# Designing a helical minibinder against archaeal Rpo3

The starting design is a 65-residue minibinder that lays two helices against Rpo3, a subunit of the archaeal DNA-directed RNA polymerase. All structures and effects described here come from computation, and none from experiment.

Target sequence (possibly one domain of the protein): MKLEILNEEDDVLEAQLSNANPAVANALRRSMMTKVPTLAIKELHINQNESGLFDEVLANRMGQIPLTIPQNIDEDDTVHIAVQQEGETAVHASDIQAGNDEAEPVNPDALIVELKEGQELTLEGEAELNTGDEHAKHQGGTIGYQKTDDGQFVFRIESTSGYTNKELLQQSIQEIKDELDEFEEAVAEL

Starting design: REFDFDSISDEIYQLALALYYDLKEDYRNGELSEDEEELYYKLKNIIERYERYLRRRRRRNRRNQ

Modelled complex:
């Protein structure tokens, strides 16, 4: 069984899985989409919102902002975030202040909201690691594959999270290994 | 996070079987790398223990019927 990178250009990673059965290919795809923990803002405490967006719309928009994942973050850890802005300005993802320097918006120019003169936006909240199985905002990416005539699987991997395409693939393999280790420990107790 | 043995054990068992069979042919030919051979023996042990558990569980269920 062998995994090779075929194309690493632009927004899509192509990888070939050789000498593997379809169940392994499906498990890899599902791991990338729904099993790899990703960082996203969970809940906001909005102190002041004078913008033109309802609090719920603002919170949902902020929850969809992909954040890079700090190297040594545990699943129980959170990253504190805050926004404090006063108009006249456009508030972008880069205006999010994070309590961990390694947690940054993937798209710093993403628009959160526009403030007119005299309008204030003050909020804080926490970002957490979670999986796409728990909430769609934590989905790792869009992944598909095609089987070639000679029985190889060619994946197309497009991250929608704070991982790069290559990092998402690497993390999905690690997640499968961790699940097997947990299962091994569980069955040893039987 | 938490491993729920009853709700997801069949899914991970099927994955372990699939991986085991993918490596088995190369193992028989002596063509596994050191890392692949380690994975092969890990998978074999997992499969054997879980299948033993399933056989014991089946026997208990029959006695209760």
């Amino acid at each position: 069984m062998k995994l090779e990178i075929l194309n690493e250009e632009d927004d899509v990673l192509e990888a070939q899985l050789s000498n593997a059965n379809p169940a392994v290919a499906n498990a890899l795809r599902r791991s990338m989409m729904t099993k790899v923990p990703t960082l996203a803002i969970k809940e906001l405490h909005i102190n002041q919102n004078e913008s033109g967006l309802f609090d719920e719309v603002l919170a949902n928009r902020m929850g969809q902002i992909p954040l890079t994942i700090p190297q040594n973050i545990d699943e129980d850890d959170t990253v504190h975030i805050a926004v404090q802005q006063e108009g006249e300005t456009a508030v972008h993802a880069s205006d999010i202040q994070a309590g961990n320097d390694e947690a940054e918006p993937v798209n710093p120019d993403a628009l959160i909201v526009e403030l007119k003169e005299g309008q204030e936006l003050t909020l804080e909240g926490e970002a957490e690691l979670n999986t796409g199985d728990e909430h769609a905002k934590h989905q790792g990416g869009t992944i598909g594959y095609q089987k070639t005539d000679d029985g190889q699987f060619v994946f197309r991997i497009e991250s929608t999270s704070g991982y790069t395409n290559k990092e998402l693939l690497q993390q999905s393999i690690q997640e499968i290994k961790d699940e097997l280790d947990e299962f091994e420990e569980a069955v040893a107790e039987l | 996070r938490e491993f729920d043995f009853d709700s997801i054990s069949d899914e991970i068992y099927q994955l372990a079987l699939a991986l085991y069979y993918d490596l088995k042919e190369d193992y028989r030919n002596g063509e596994l790398s050191e890392d692949e051979e380690e994975l092969y023996y890990k998978l074999k042990n997992i499969i054997e223990r879980y299948e033993r558990y399933l056989r014991r569980r089946r026997r208990r269920n029959r006695r209760n019927q």

Much of the site lies along the target's C-terminal helix, where hydrophobic Leu180, Phe183 and Val187 sit among acidic residues. The binder surrounds Phe183 with Phe3 from its N-terminal loop, Phe5, Ile12 and Tyr13 from helix 1, and Ile46 and Tyr50 from helix 2. Farther along, helix 1 meets a second target patch running from Ala20 to Ala27.

Each step makes one or more replacements in the baseline, the best design up to that point.

## Helix 1 and the patch around target Asn21

Step 1. Relative to the baseline, p.Phe3Ile with p.Leu15Met is predicted to disfavor complex formation. In the starting design, binder Phe3 rests against target Phe183 and Ala186, and binder Leu15 against target Val24 and Ala27. The variant cannot be placed reliably, so its contacts are unknown. Giving up an aromatic ring and making the other side chain more flexible could loosen both patches, but the two effects cannot be separated. The baseline stays.

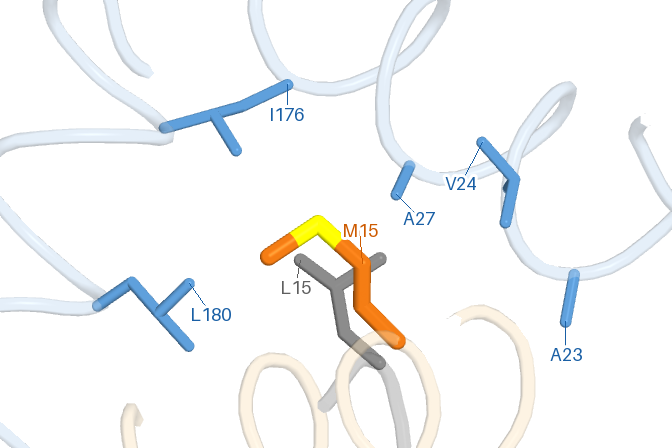
Binder p.Leu15Met near target Ala23, Val24, Ala27, Ile176 and Leu180, with the old side chain in gray, the new one in orange and target residues in blue. Only one of the repeated predictions is pictured each time, with dashes for its possible hydrogen bonds; the discussion ignores those that don't recur across predictions.

Step 2. If p.Asp22Asn is introduced, the predicted verdict for binding is improvement. Binder Asp22 touches target Ala20 and hydrogen-bonds to the backbone of Asn21. Asn22 keeps both contacts, fits more closely against Asn21, and adds hydrogen bonds to that residue and to the backbone of target Asn19. An amide can donate as well as accept hydrogen bonds, which probably suits this loop better than a carboxylate does. Although binder Leu15 loses touch with target Val24, Asn22 is carried forward.

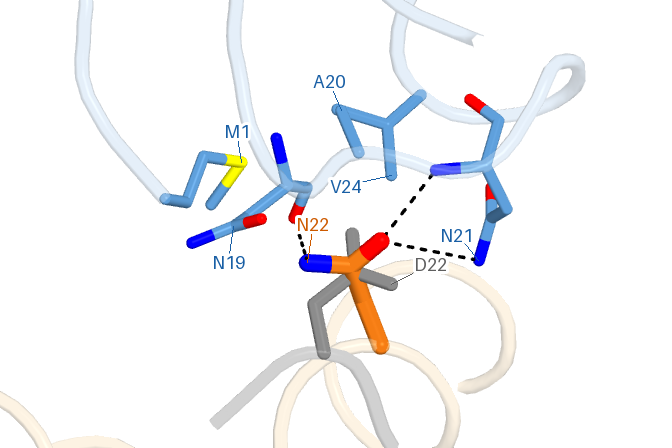
Binder p.Asp22Asn beside target Asn19, Ala20, Asn21 and Val24.

Step 3. The pair p.Ser9Met and p.Ala18Trp is likely to be strongly detrimental to modelled binding. In the baseline, binder Ser9 only grazes target Phe183, while Ala18 lies against target Ala23 and forms a backbone hydrogen bond with Asn21. No dependable arrangement emerges for the variant. Both replacements put bulk where a small residue faces the target, so crowding is a reasonable inference for either. Neither is kept.

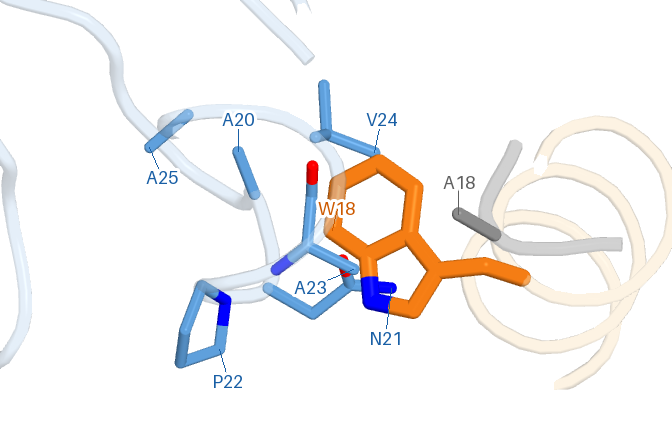
Binder p.Ala18Trp, with the variant laid onto the earlier design's pose, near target Asn21, Pro22, Ala23 and Val24.

## Contacts spread across both helices

Step 4. Relative to the baseline, the set p.Ala16Gly, p.Glu36Met, p.Lys42Leu and p.Tyr53Ser seems to disfavor complex formation heavily in the prediction. Binder Ala16 lightly touches target Leu180, and Glu36 hydrogen-bonds to the backbone of target Met1. Binder Lys42 forms salt bridges with target Asp181 and Glu184, and Tyr53 covers target Leu190. The variant's position on the target is uncertain. It gives up charges and an aromatic surface, and glycine may weaken helix 1, so no single cause stands out. The set is dropped.

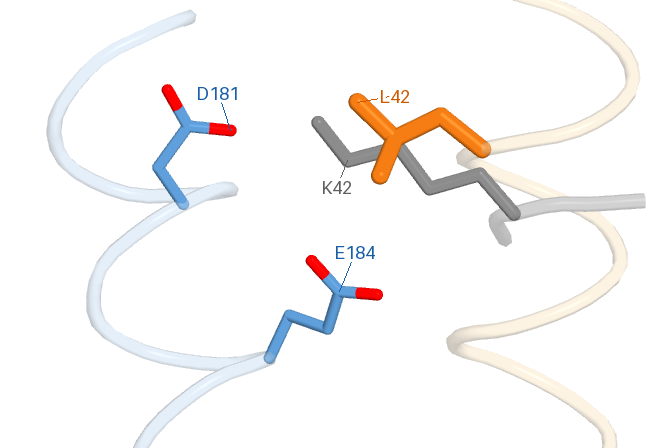
Binder p.Lys42Leu opposite target Asp181 and Glu184.

Step 5. If p.Ser9Lys and p.Glu36Arg are introduced, the expected result is impaired binding. Binder Lys9 loses the faint contact that serine has with target Phe183. Arg36 hydrogen-bonds to the backbone of target Met1, as glutamate does, and binder Arg1 gains a salt bridge with target Glu175. These small shifts do not explain the decline well, though this is another variant with a long side chain at position 9. The baseline is unchanged.

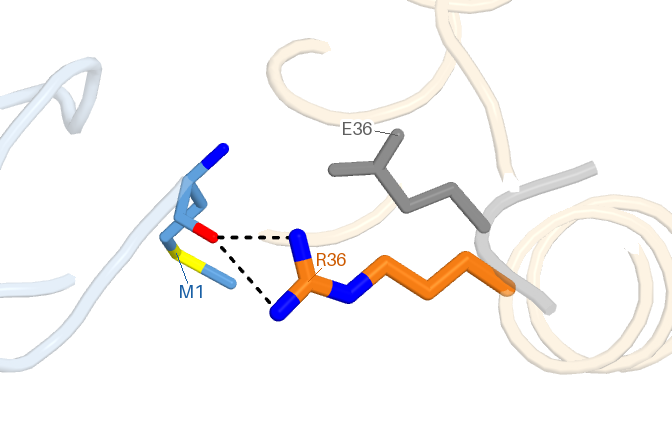
Binder p.Glu36Arg next to target Met1.

## Helix 1 and the N-terminal loop along the target's C-terminal helix

Step 6. Together, p.Ile12Ala and p.Leu19Phe are predicted to be beneficial for binding. Binder Ala12 still touches target Phe183 despite its smaller size. Where binder Leu19 reaches only target Val24, Phe19 also reaches Met1 and Ile176, bridging separate parts of the target chain. Binder Leu15 gains contact with target Glu179 and Leu180, and Ala16 with Phe183, while Asn22 loses one of its hydrogen bonds to target Asn21. Less bulk at one position and more at the other may let helix 1 settle more snugly. The pair enters the baseline and shares the credit.

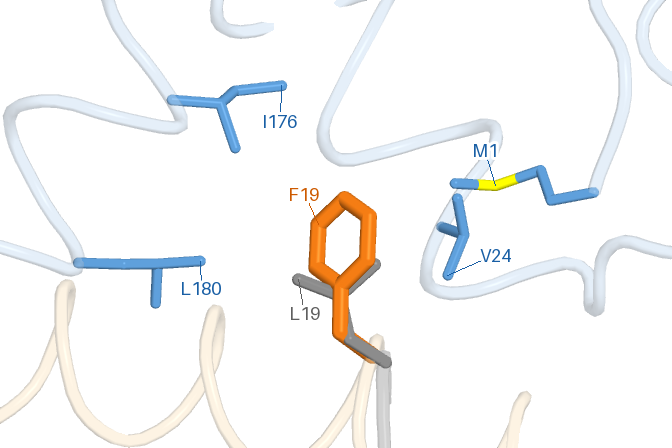
Binder p.Leu19Phe among target Met1, Val24, Ile176 and Leu180.

Step 7. Relative to the baseline, p.Phe5Ile with p.Ser9Gly is computed to favor complex formation. Binder Phe5 lies against target Ala186 and Leu190, whereas Ile5 keeps Leu190 and exchanges Ala186 for Phe183. Gly9 brushes Phe183 much as serine does. The branched side chain may fit better beside the target's ring, and a preference for little bulk at position 9 would agree with steps 3 and 5, but neither replacement is tested alone. Both are carried forward.

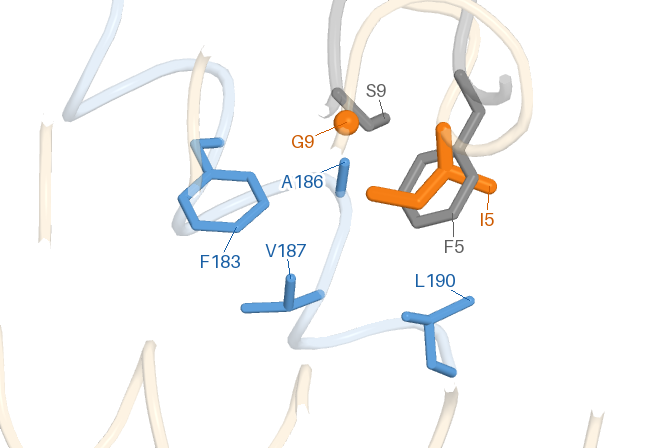
Binder p.Phe5Ile and p.Ser9Gly near target Phe183, Ala186, Val187 and Leu190.

Step 8. If p.Arg1Tyr and p.Leu15Ser are introduced, the predicted verdict is a large impairment of binding. Binder Arg1 by now forms salt bridges with target Glu175 and Glu182; tyrosine offers only a backbone hydrogen bond to target Glu75. Binder Leu15 nestles against target Ile176, Glu179 and Leu180, while the small, polar Ser15 retains just a trace of contact with Glu179. The lost charge pairing and the lost hydrophobic cover could each contribute. Both replacements are set aside.

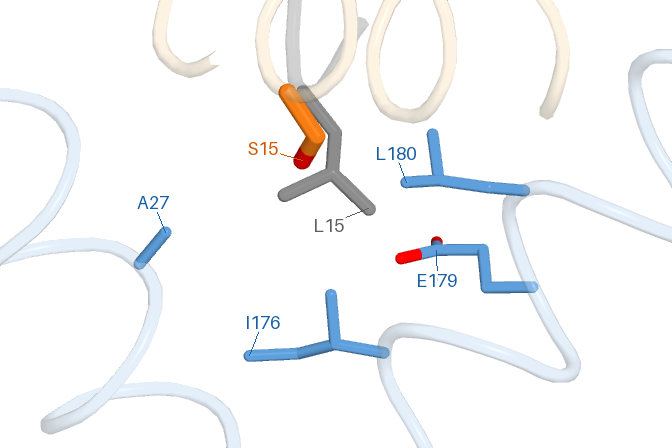
Binder p.Leu15Ser facing target Ala27, Ile176, Glu179 and Leu180.

Step 9. The combination of p.Leu17Lys and p.Tyr21Asp is likely to be about neutral for predicted binding. Binder position 17 has no lasting contact with the target as either leucine or lysine, and position 21 only skims target Asn21 as either tyrosine or aspartate. Elsewhere, binder Glu36 regains its hydrogen bond to the backbone of target Met1. Both positions appear peripheral enough to accept a charge, and the baseline stays.

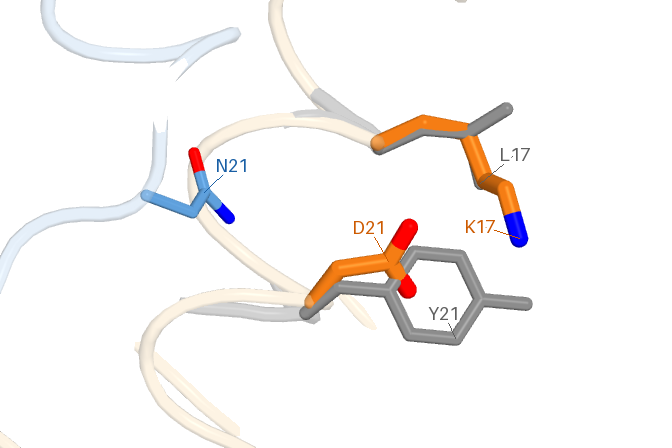
Binder p.Tyr21Asp and p.Leu17Lys, shown with target Asn21.

## Helix 2 and the target's acidic rim

Step 10. Relative to the baseline, p.Arg1His with p.Lys42Leu is expected to disfavor complex formation. Binder His1 touches and hydrogen-bonds to target Glu75 but lacks arginine's salt bridges to Glu175 and Glu182. Binder Leu42 still leans on target Glu184, yet loses lysine's salt bridges to Asp181 and Glu184 and finds no new partner. The likely cost is charge pairing given up for little in return, at either position or both. Neither replacement is retained.

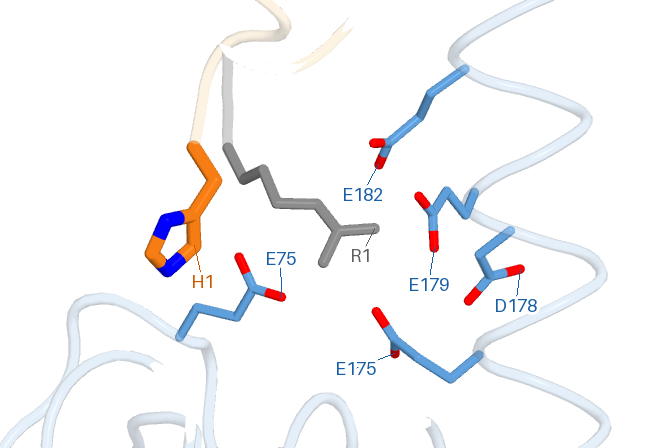
Binder p.Arg1His near target Glu75, Glu175, Asp178, Glu179 and Glu182.

Step 11. If p.Lys24Leu, p.Glu34Pro, p.Leu39Phe and p.Lys42Trp are introduced, the computed verdict for binding is improvement. Binder positions 24 and 34 stay clear of the target, while Phe39 makes a light new contact with target Leu180. Trp42 forfeits the salt bridges, as Leu42 does, but its broad ring spans both Glu184 and Leu180 of the target. Binder Phe19 now reaches Leu180 too. Better burial of this leucine plausibly outweighs the lost charge pairing, although the gain belongs to the whole set. All four replacements join the baseline.

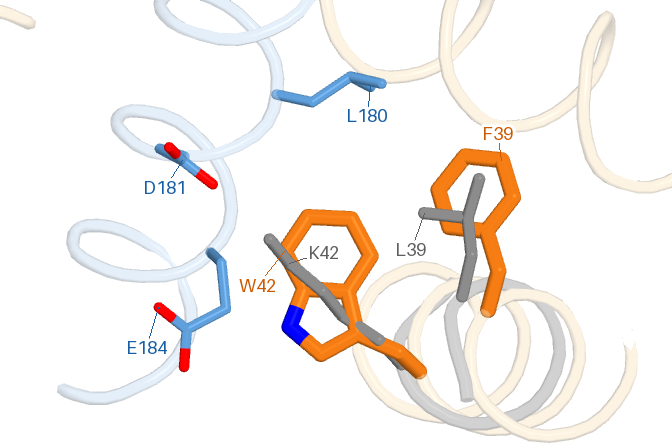
Binder p.Lys42Trp and p.Leu39Phe beside target Leu180, Asp181 and Glu184.

## The face toward target Ala23 and the binder's periphery

Step 12. On its own, p.Ala18Leu is predicted to be highly detrimental to binding. Binder Leu18 still touches target Ala23, but the backbone hydrogen bond that Ala18 makes with target Asn21 disappears. Hydrogen bonds gained elsewhere, from binder Glu36 to the backbone of target Met1 and from Trp42 to Glu184, do not compensate. The larger side chain probably holds helix 1 away from the target loop, a reading that also fits the tryptophan of step 3. Ala18 stays.

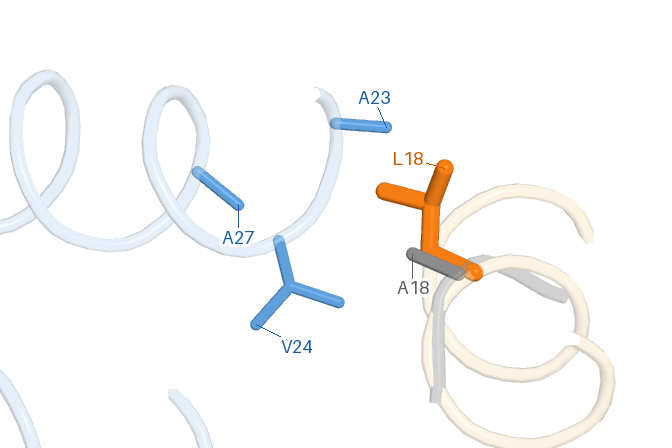
Binder p.Ala18Leu against target Ala23, Val24 and Ala27.

Step 13. Relative to the baseline, p.Tyr21Asp with p.Tyr41Leu seems to leave modelled complex formation essentially unaffected. Binder position 21 again has only a glancing contact with target Asn21, and position 41 has no persistent contact in either form. Around target Leu180, binder Phe39 and Leu43 move in as Phe19 withdraws, and binder Arg49 loses a hydrogen bond to the backbone of target Val187. These shifts may simply offset one another. The pair is not adopted.

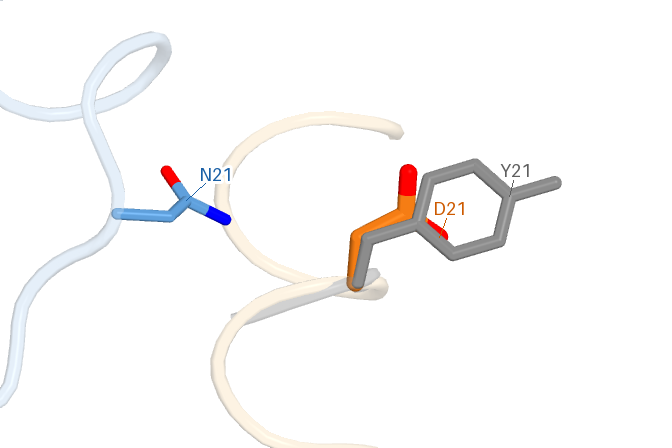
Binder p.Tyr21Asp near target Asn21.

Step 14. If p.Asp10Gln and p.Arg57Lys are introduced, the predicted verdict for binding is little or no change. Neither binder position engages the target before or after, and both remain polar, as suits an exposed helix surface. The baseline holds.

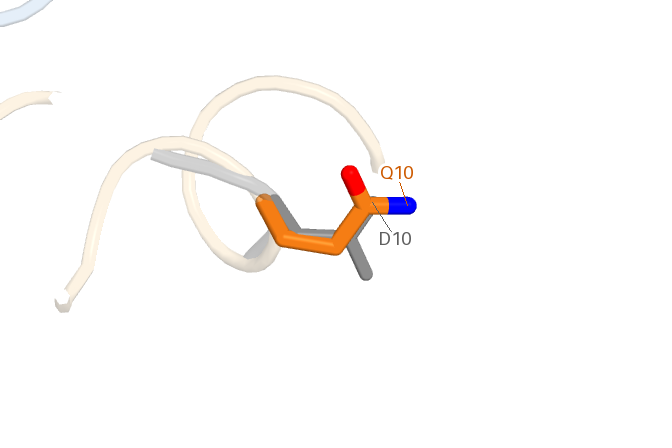
Binder p.Asp10Gln, with no target residue close enough to draw.

Step 15. The replacement p.Tyr40Phe is expected to be roughly neutral for binding. It removes a hydroxyl from a helix 2 residue that does not engage the target in either form. Binder Trp42 gains a hydrogen bond to target Glu184 and Arg49 loses its bond to the backbone of Val187, with no evident net effect. Tyr40 remains.

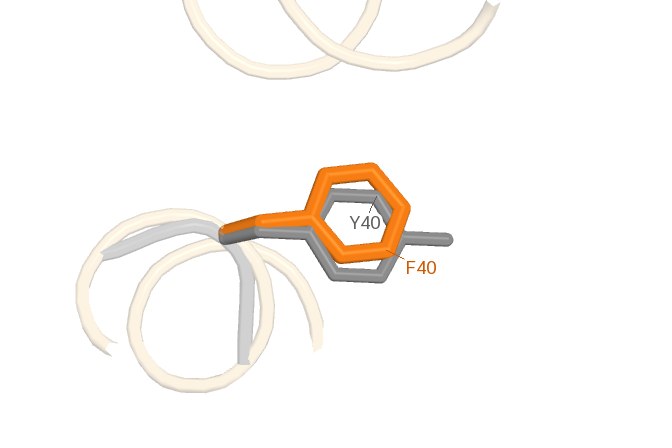
Binder p.Tyr40Phe, with no target residue near enough to be shown.

Step 16. Relative to the baseline, p.Ile8Asp with p.Asn45Asp is predicted to favor complex formation. Neither binder position holds a contact with the target, before or after. Elsewhere, binder Ile5 gains target Ala186 and Ala12 gains Glu179, while Arg49 loses its contact with target Ala188 and its hydrogen bonds to the backbones of Val187 and Ala188. The contacts give no clear explanation, and the effect may be indirect. Both aspartates are kept.

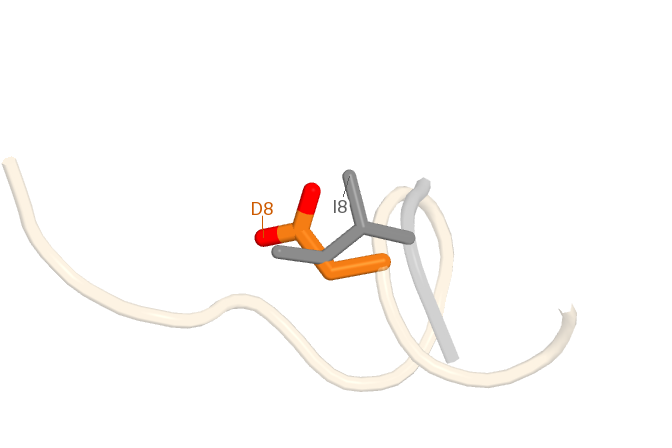
Binder p.Ile8Asp, with no target residue within drawing distance.

## The resulting complex

The design from step 16 is the best overall. It carries the replacements from steps 2, 6, 7, 11 and 16, is predicted to bind far better than the starting design, and has a confidently modelled interface.

Final design: REFDIDSDGDEAYQLALAFYYNLLEDYRNGELSPDEEEFYYWLKDIIERYERYLRRRRRRNRRNQ

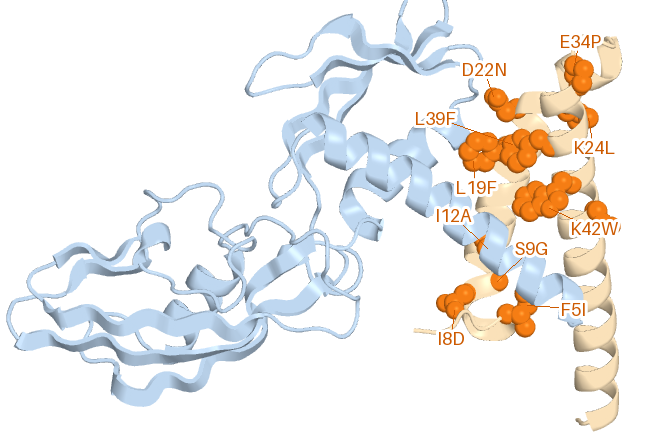
The whole final complex, with the target in pale blue, the binder in pale orange and the side chains that differ from the start as orange spheres.

## What the predictions favor against Rpo3

The predictions favor a largely hydrophobic grip on the target's C-terminal helix. Target Phe183 is the hub, enclosed by binder Phe3, Ile5, Ala12, Tyr13, Ala16, Ile46 and Tyr50, with Arg49 and Tyr53 extending the cover to target Val187 and Leu190. Around target Ile176 and Leu180, the preferred designs have leucine at binder position 15 and large aromatics at 19 and 42. Close to the target, they keep positions 9 and 12 small. Most of these preferences are inferred from grouped replacements.

The clearest evidence comes from single replacements facing the target's Asn19 to Ala23 stretch. Binder position 22 favors a neutral amide that can hydrogen-bond to the loop's backbone, and position 18 favors alanine, which appears to leave room for a backbone hydrogen bond.

The models argue against bulk at binder position 18 and, less directly, against long side chains at 9 or a small polar one at 15. They also discourage surrendering salt bridges to the target's acidic residues, from position 1 or 42, unless substantial new packing takes their place. Peripheral positions 10, 17, 21, 40, 41 and 57 tolerate the replacements tried, with little predicted effect on binding.